Scientist: The target is large ribosomal subunit protein uL22: MTVVTRRRHLDQSKTAYAKAAALKTSPQKLGLVVDLIKGMDINQAFMQLQFSKKRIAREVSKVLNSAVSNAENNHNLDIDRLFVSEVLVGKAFTLKRFHARARGRAGKIFKPFSKMTIFVSERG

The starting binder is a nanobody: EVQLVESGGGLVQPGGSLRLSCAASGFYFFPRIMSWVRQAPGKGLEWVATIDVVQGEIYYVDSVKGRFTISRDNAKKSLYLQMNSLRAEDTAVYYCARTRRVKNPEYFLEYIDHRGQGTLVTVSS

Here is the predicted structure of the unmutated complex.
């Protein structure tokens, strides 16, 4: 059975979201952290992010907090019924930097940035 | 059945210390912003302190900074207020409160969605 989850398929009256346009990490690394929290109630999702040793988990927690704040304040949703219903991760851009390297050679350093949207929804 | 039950109030001399406790039940404790508010006899509610562990932020009203410390134990679903160097003007009923997720401290009192019955603190010679 295939479940297709899209933004337009979510019940907008029971869903809130928040976006981050430029997270300093690759989409692959961000996806690993996101996979931990997808489908969790927000209590467990925050706990997982709080105790994660991954640097980016703090940034993910900030985005989740913004989504939950939107849910409570702008949609009047019940925090005790919220879960992470969908997370979209994508490539934002890559910065190209030149650094001097050993023996005076210049080298390129690539710093990937990702974008992310976290959706939270009331269950049932 | 959201429940907040305060304890630890009492009579204390000026300069003394008390520790207030609040037991929470009936809701997801970890993601909630929790506050202490107080009401002196014949006066309105005054916000005292707020803790938001999700954002790692703690706020105090200026009159208690350096004397009061808010803390919490998420495993015990408990909120605490350590009150040192108590003064007569700290006499009040102290309430444990749950606050909606707002970022601006000027709104913490305004956005309390539940509070307990309170515990009386009397500071007197």
């Amino acid at each position: 059975m295939t479940v297709v989850t899209r933004r337009r398929h979510l019940d907008q009256s029971k869903t809130a979201y928040a976006k981050a346009a430029a997270l300093k990490t690759s989409p692959q690394k961000l996806g690993l952290v996101v996979d931990l929290i997808k489908g969790m109630d927000i209590n467990q999702a925050f706990m997982q992010l709080q105790f994660s040793k991954k640097r980016i988990a703090r940034e993910v927690s900030k985005v989740l907090n913004s989504a939950v704040s939107n849910a409570e304040n702008n949609h009047n949703l019940d925090i005790d019924r919220l879960f992470v219903s969908e997370v979209l991760v994508g490539k934002a851009f890559t910065l190209k930097r030149f650094h001097a390297r050993a023996r005076g050679r210049a080298g390129k350093i690539f710093k990937p940035f990702s974008k992310m949207t976290i959706f939270v929804s009331e269950r049932g | 059945e959201v429940q907040l039950v305060e304890s630890g109030g009492g009579l204390v001399q000026p300069g003394g210390s008390l520790r207030l406790s609040c037991a929470a039940s009936g809701f997801y404790f970890f993601p909630r912003i929790m506050s202490w508010v107080r009401q002196a006899p014949g006066k309105g509610l005054e916000w005292v302190a707020t803790i938001d562990v999700v954002q790692g932020e703690i706020y105090y009203v200026d009159s208690v900074k350096g004397r009061f410390t808010i803390s919490r134990d998420n495993a015990k679903k408990s909120l605490y207020l350590q009150m040192n160097s108590l003064r007569a003007e700290d006499t009040a009923v102290y309430y444990c409160a749950r606050t909606r997720r707002v970022k601006n401290p000027e709104y913490f009192l305004e956005y309390i969605d539940h509070r307990g019955q309170g515990t009386l603190v009397t500071v007197s010679s």

Numbering runs sequentially along each chain, with no antibody scheme. How does the nanobody sit?

Colleague: Every structure and binding outcome here is predicted, and nothing is measured. The nanobody lies against target helices and an adjoining loop. In CDR1, Tyr28 meets target Asp41, Asn43 and Asp80, while Phe30 and Pro31 cover a hydrophobic patch of target Ile42, Phe46 and Met47. Binder Arg32 forms salt bridges with target Glu72 and Asp80. CDR2 rests near target Phe46 and Asn65, and CDR3's Arg100 and Arg101 hydrogen-bond along the target's polar stretch from Asn65 to Asn76.

Scientist: What does p.Pro31Ser/p.Arg32Gln do in CDR1?

Colleague: It is expected to reduce affinity greatly. The proline sits against target Ile42 and Phe46, and the arginine pairs with target Glu72 and Asp80. Serine offers less nonpolar surface and glutamine has no charge. Either could matter, but the mutant has no reliable pose from which to read new contacts.

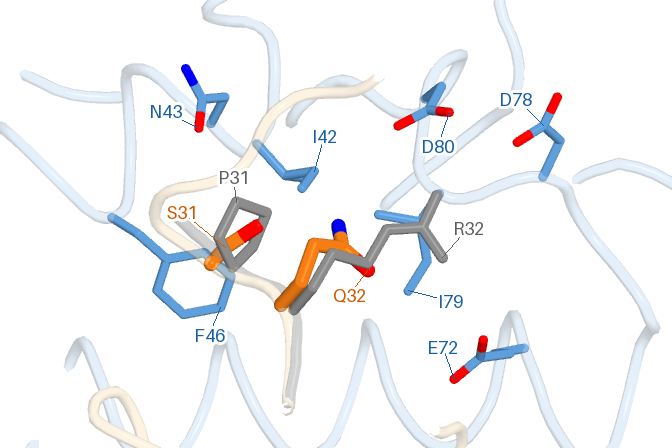
Mutations p.Pro31Ser/p.Arg32Gln are laid onto the earlier pose, with old side chains gray, new ones orange and target residues, including Ile42, Phe46, Glu72 and Asp80, blue. Dashes in these pictures mark polar contacts in a single prediction; the description keeps to bonds found in a majority of the models.

Scientist: And p.Phe27Tyr/p.Arg100Lys, in CDR1 and CDR3?

Colleague: A large reduction in affinity is expected, and the binder's placement becomes uncertain. Its Phe27 only grazes target Asp80, whereas Arg100 hydrogen-bonds to target Asn73, Asn76 and the Glu72 backbone. Lysine keeps the charge but may not reproduce the bonds of arginine's branched tip, though the tyrosine could contribute too.

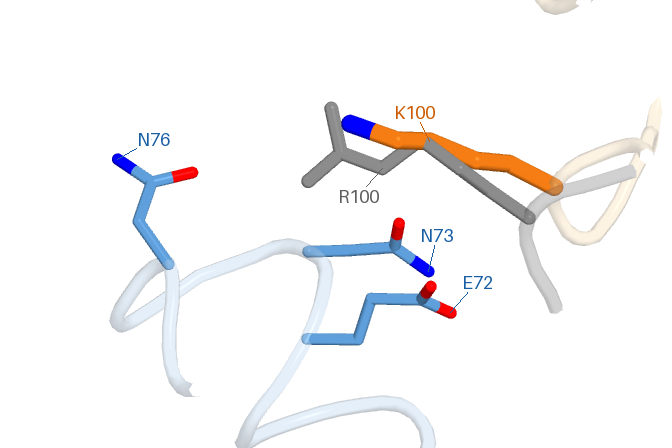
Mutation p.Arg100Lys is overlaid on the earlier pose beside target Glu72, Asn73 and Asn76.

Scientist: How about p.Phe27Leu/p.Tyr28Phe, both in CDR1?

Colleague: This pair is expected to reduce affinity sharply. Binder Tyr28 lies against target Asp41, Asn43 and Asp80, and phenylalanine removes its hydroxyl from that polar setting. Leucine might instead disturb how Phe27 supports the loop. Without a dependable pose, both remain guesses.

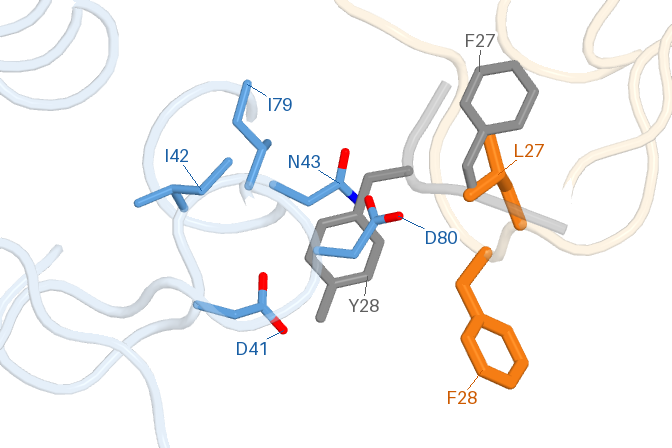
Mutations p.Phe27Leu/p.Tyr28Phe are laid onto the earlier pose near target Asp41, Asn43 and Asp80.

Scientist: What follows from p.Pro31Trp/p.Arg100Glu?

Colleague: Expected affinity falls steeply, and no convincing pose emerges. Tryptophan may crowd the proline's spot on target Ile42 and Phe46. Glutamate removes arginine's hydrogen-bond donors and would bring negative charge toward target Glu72. Their effects cannot be separated.

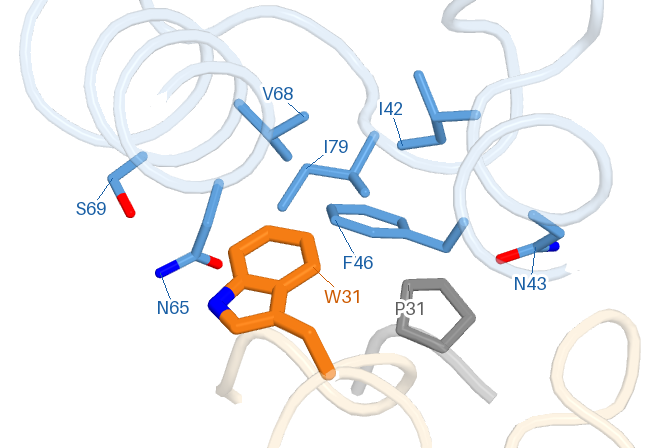
Mutation p.Pro31Trp is shown with target residues including Ile42, Phe46 and Ile79.

Scientist: What about p.Phe30Leu/p.Arg101Asn?

Colleague: Affinity is expected to stay about level, so the start remains the incumbent, our best so far. Leucine keeps target Phe46 and Met47 but loses Gln50. Asparagine preserves the hydrogen bond to target Asn65, and its backbone still bonds to Ser69, Glu72 and Asn73, which may explain the tolerance. It gives up target Ile79, and binder Gln55 leaves target Asn65.

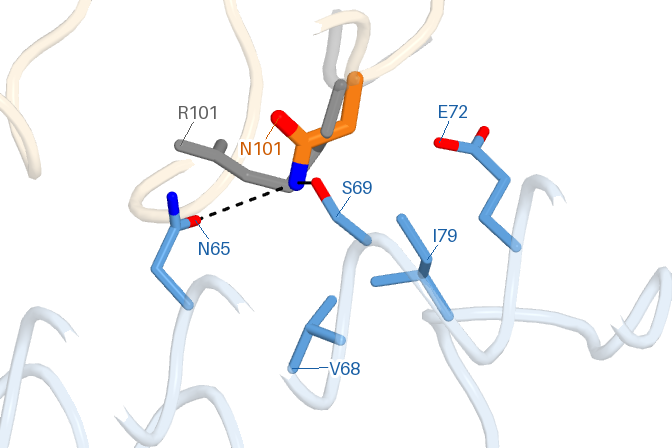
Mutation p.Arg101Asn appears with target Asn65, Ser69, Glu72 and Ile79.

Scientist: And p.Val53Gln/p.Arg100Tyr, in CDR2 and CDR3?

Colleague: That mutant is expected to have much lower affinity, and it cannot be placed reliably. Binder Val53 has no lasting target contact to lose. Tyrosine probably cannot replace arginine's bonds to target Glu72, Asn73 and Asn76, although glutamine could also unsettle CDR2.

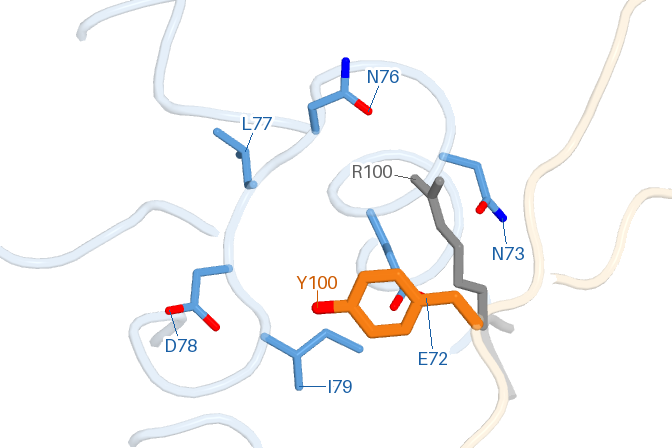
Mutation p.Arg100Tyr is overlaid on the earlier pose near target Glu72, Asn73 and Asn76.

Scientist: How does p.Val54Ile/p.Gly56Trp fare in CDR2?

Colleague: It is expected to enhance affinity and becomes the incumbent. Isoleucine retains valine's contacts with target Phe46 and Asn65. Tryptophan reaches target Gln50 and Arg58, where glycine makes no steady contact. Binder Tyr28 loses its bond to the target Asp80 backbone, but broader packing plausibly compensates. The credit belongs to the pair.

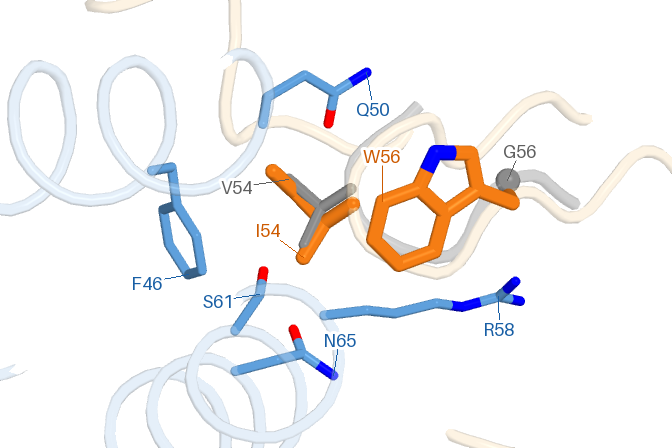
Mutations p.Val54Ile/p.Gly56Trp are shown with target Phe46, Gln50, Arg58 and Asn65.

Scientist: On that incumbent, what does p.Tyr28Ser/p.Arg101Gln do?

Colleague: It is expected to reduce affinity severely, leaving no trustworthy pose. Here binder Tyr28 hydrogen-bonds to target Asp41 and leans on Asn43 and Asp80, and serine may be too small to do likewise. Since asparagine is tolerated at binder position 101, I suspect the serine more, but glutamine need not fit the same bonding network.

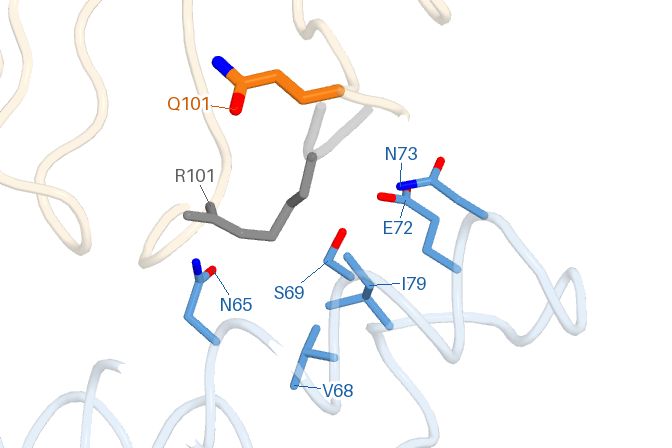
Mutation p.Arg101Gln is laid onto the earlier pose beside target Asn65, Ser69, Glu72 and Asn73.

Scientist: And p.Tyr111Lys alone, in CDR3?

Colleague: Enhanced affinity is expected, and the lysine is carried forward. The tyrosine has no stable target contact, and lysine merely brushes target Asn73. Elsewhere, binder Arg32 gains a salt bridge to target Asp78, and the binder's Val53 backbone bonds to target Gln50. The benefit may therefore be indirect, through altered seating.

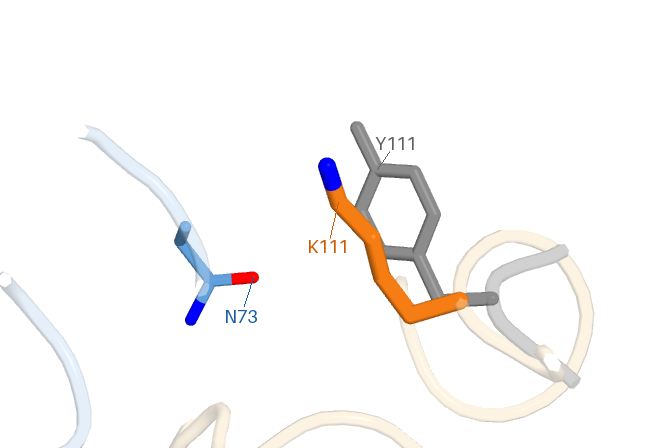
Mutation p.Tyr111Lys is shown beside target Asn73.

Scientist: What happens with p.Pro31Gln?

Colleague: The mutation is expected to reduce affinity. Proline nestles against target Ile42, Phe46 and Ile79. Glutamine contacts target Ile42 and Asn43, and hydrogen-bonds to Asp80 and the backbones of Asn43 and Ile79. Binder Gln55 and Lys103 also gain bonds to target Ser61 and Ser66, respectively. Apparently these do not repay the loss of proline's hydrophobic fit or rigidity.

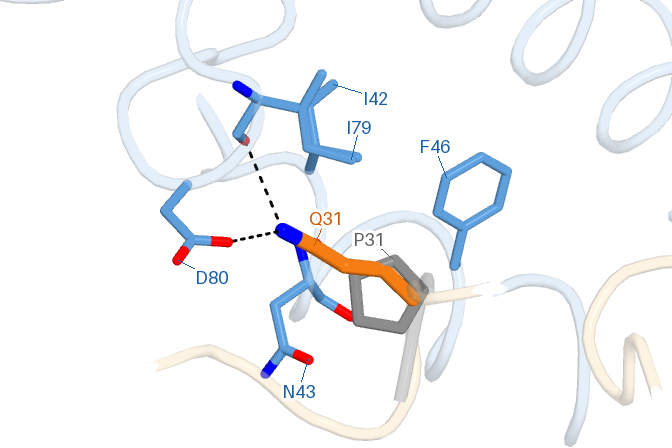
Mutation p.Pro31Gln appears among target Ile42, Asn43, Phe46, Ile79 and Asp80.

Scientist: What about p.Asp52Asn/p.Trp56Asp in CDR2?

Colleague: Together they are expected to reduce affinity greatly. Neither residue at binder position 52 steadily touches the target, and aspartate at 56 loses tryptophan's contacts with target Gln50 and Arg58. The binder also loses its Arg32 bridge to target Asp78, its Val53 bond to target Gln50 and its Gln55 contact with target Asn65. CDR1 gains contacts with target Asp41, Asn43 and Asp80, suggesting a shift that either mutation might cause.

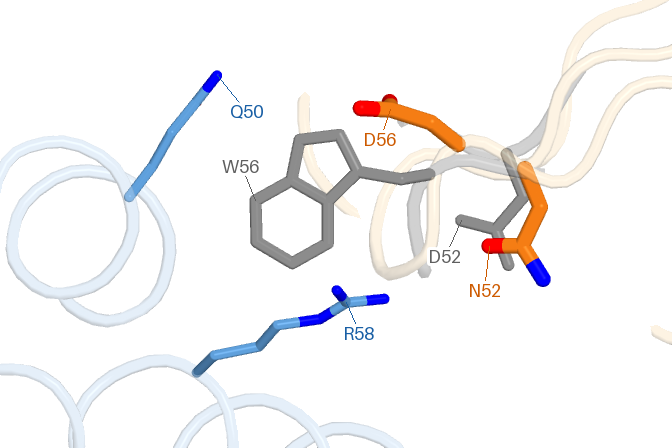
Mutations p.Asp52Asn/p.Trp56Asp are shown with target Gln50 and Arg58.

Scientist: And p.Tyr28Ile/p.Gln55Met, in CDR1 and CDR2?

Colleague: This pair is expected to enhance affinity, and both join the incumbent. Isoleucine keeps tyrosine's packing against target Asn43 and Asp80, along with the backbone bond to Asp80. Methionine retains target Asn65 and adds Lys62, whose long carbon chain may suit a nonpolar neighbor. Binder Phe30 gains target Asn43, while binder Pro31 and Trp56 lose target Phe46 and Arg58, respectively. Neither mutation can be credited alone.

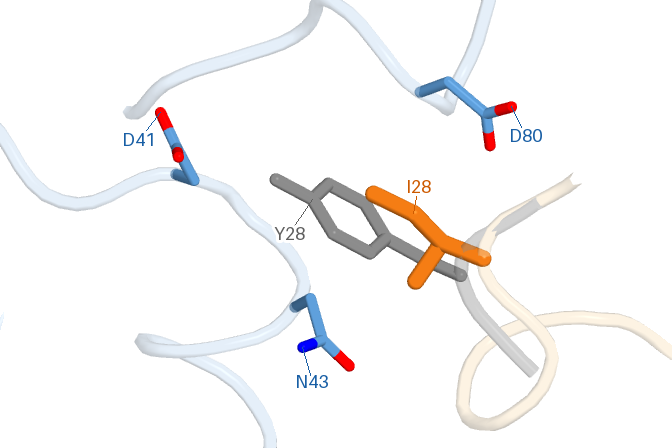
Mutation p.Tyr28Ile is shown beside target Asp41, Asn43 and Asp80.

Scientist: How does p.Phe30Leu/p.Met55Leu compare?

Colleague: Expected affinity is far lower. Binder Leu30 holds target Phe46 and Met47 but loses Asn43 and Gln50, and binder Leu55 only skims target Lys62 and Asn65. Other packing rearranges, and the links from binder Arg32 to target Asp78 and binder Val53 to target Gln50 disappear. Leu30 is tolerated in an earlier mutant, so the cause may be Leu55 or the changed surroundings.

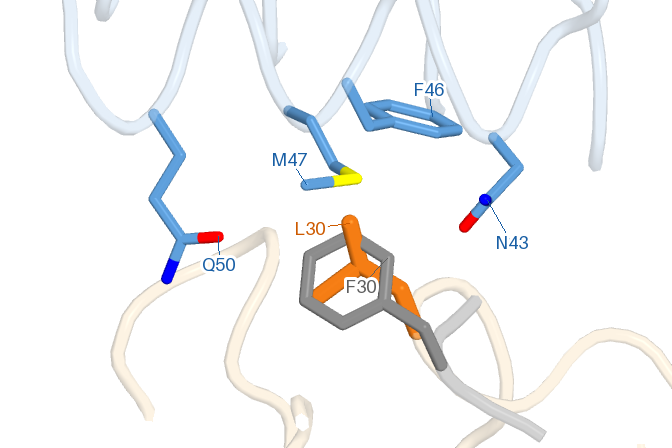
Mutation p.Phe30Leu appears with target Asn43, Phe46, Met47 and Gln50.

Scientist: What does p.Phe27His/p.Ile54Gln do?

Colleague: It is expected to reduce affinity drastically, with no settled pose. Binder Ile54 rests on target Phe46, a ring that probably suits polar glutamine less. Binder Phe27 hardly reaches target Asp80, yet every mutant replacing it fares badly, so it may have a structural role.

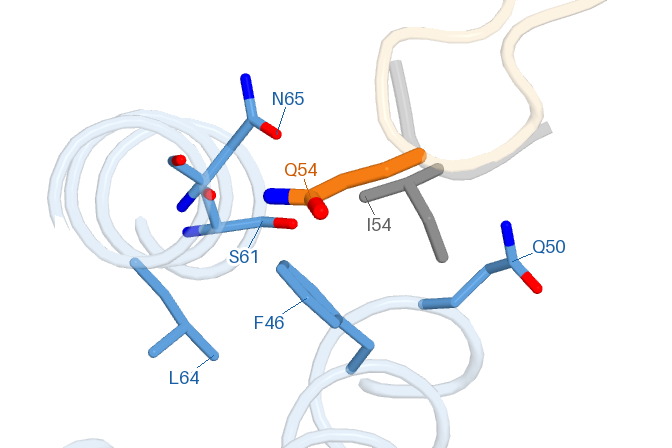
Mutation p.Ile54Gln is overlaid on the earlier pose near target Phe46, Gln50 and Asn65.

Scientist: And p.Arg100Tyr/p.Arg101Lys in CDR3?

Colleague: A large drop in affinity is expected, and the placement is unreliable. These arginines bond along target Asn65, Ser69, Glu72, Asn73 and Asn76, and replacing both probably disrupts that network. Every mutant lacking Arg100 does poorly, though each carries another mutation.

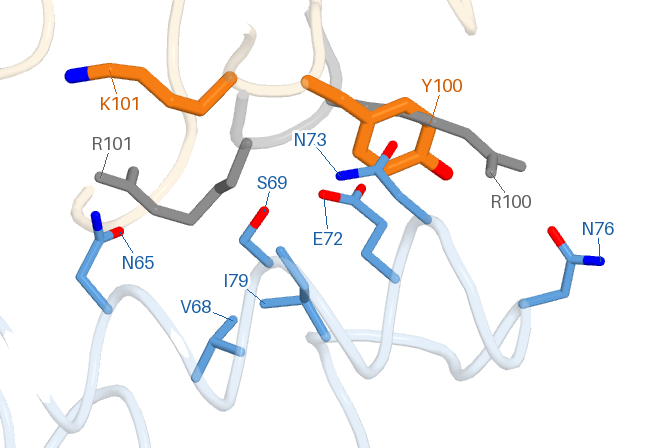
Mutations p.Arg100Tyr/p.Arg101Lys are laid onto the earlier pose along target Asn65, Ser69, Glu72, Asn73 and Asn76.

Scientist: What about p.Trp56Asp by itself?

Colleague: Expected affinity is essentially unchanged, and the incumbent stays. Tryptophan's contact with target Gln50 gives way to a glancing contact between aspartate and target Arg58. The ring thus seems dispensable here. The earlier loss with p.Asp52Asn/p.Trp56Asp may reflect position 52, the combination or the different background.

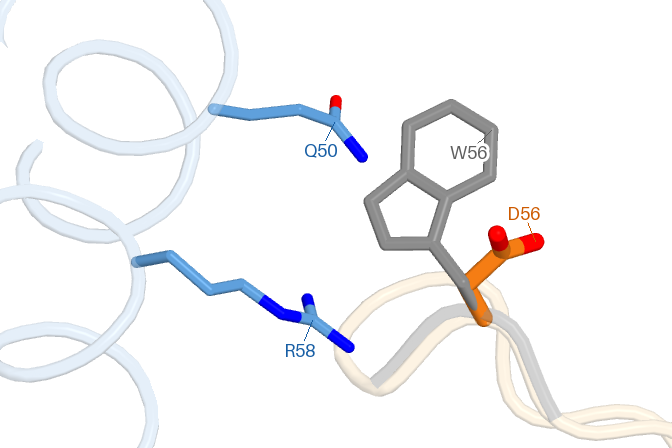
Mutation p.Trp56Asp is shown with target Gln50 and Arg58.

Scientist: Which design is best overall?

Colleague: The one carrying p.Tyr28Ile/p.Val54Ile/p.Gln55Met/p.Gly56Trp/p.Tyr111Lys. Together these are expected to enhance affinity greatly over the start, and the interface is confidently predicted.

Its sequence is: EVQLVESGGGLVQPGGSLRLSCAASGFIFFPRIMSWVRQAPGKGLEWVATIDVIMWEIYYVDSVKGRFTISRDNAKKSLYLQMNSLRAEDTAVYYCARTRRVKNPEYFLEKIDHRGQGTLVTVSS

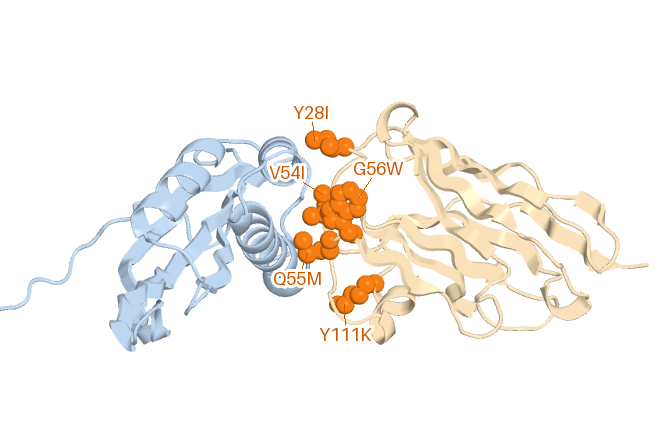
The whole final complex shows the target in pale blue and the binder in pale orange, with side chains that differ from the start as orange spheres.

Scientist: So what does this target want from a binder?

Colleague: The predictions favor nonpolar binder residues, Phe30, Pro31 and Ile54, over target Ile42, Phe46, Met47 and Ile79. They favor a positive Arg32 facing the target's acidic Glu72, Asp78 and Asp80, and binder Arg100 donating hydrogen bonds nearby. Binder position 101 bonds largely through its backbone and can accept asparagine, at least in one pairing.

Around that core, they favor binder Ile28 with Met55, and Lys111, while position 56 looks permissive in the final design. They disfavor glutamine at 31, even with its extra hydrogen bonds. On the less certain evidence of paired mutations, they also argue against replacing binder Phe27, Arg32, Asp52 or Arg100, shrinking position 28 to serine, or making position 54 polar.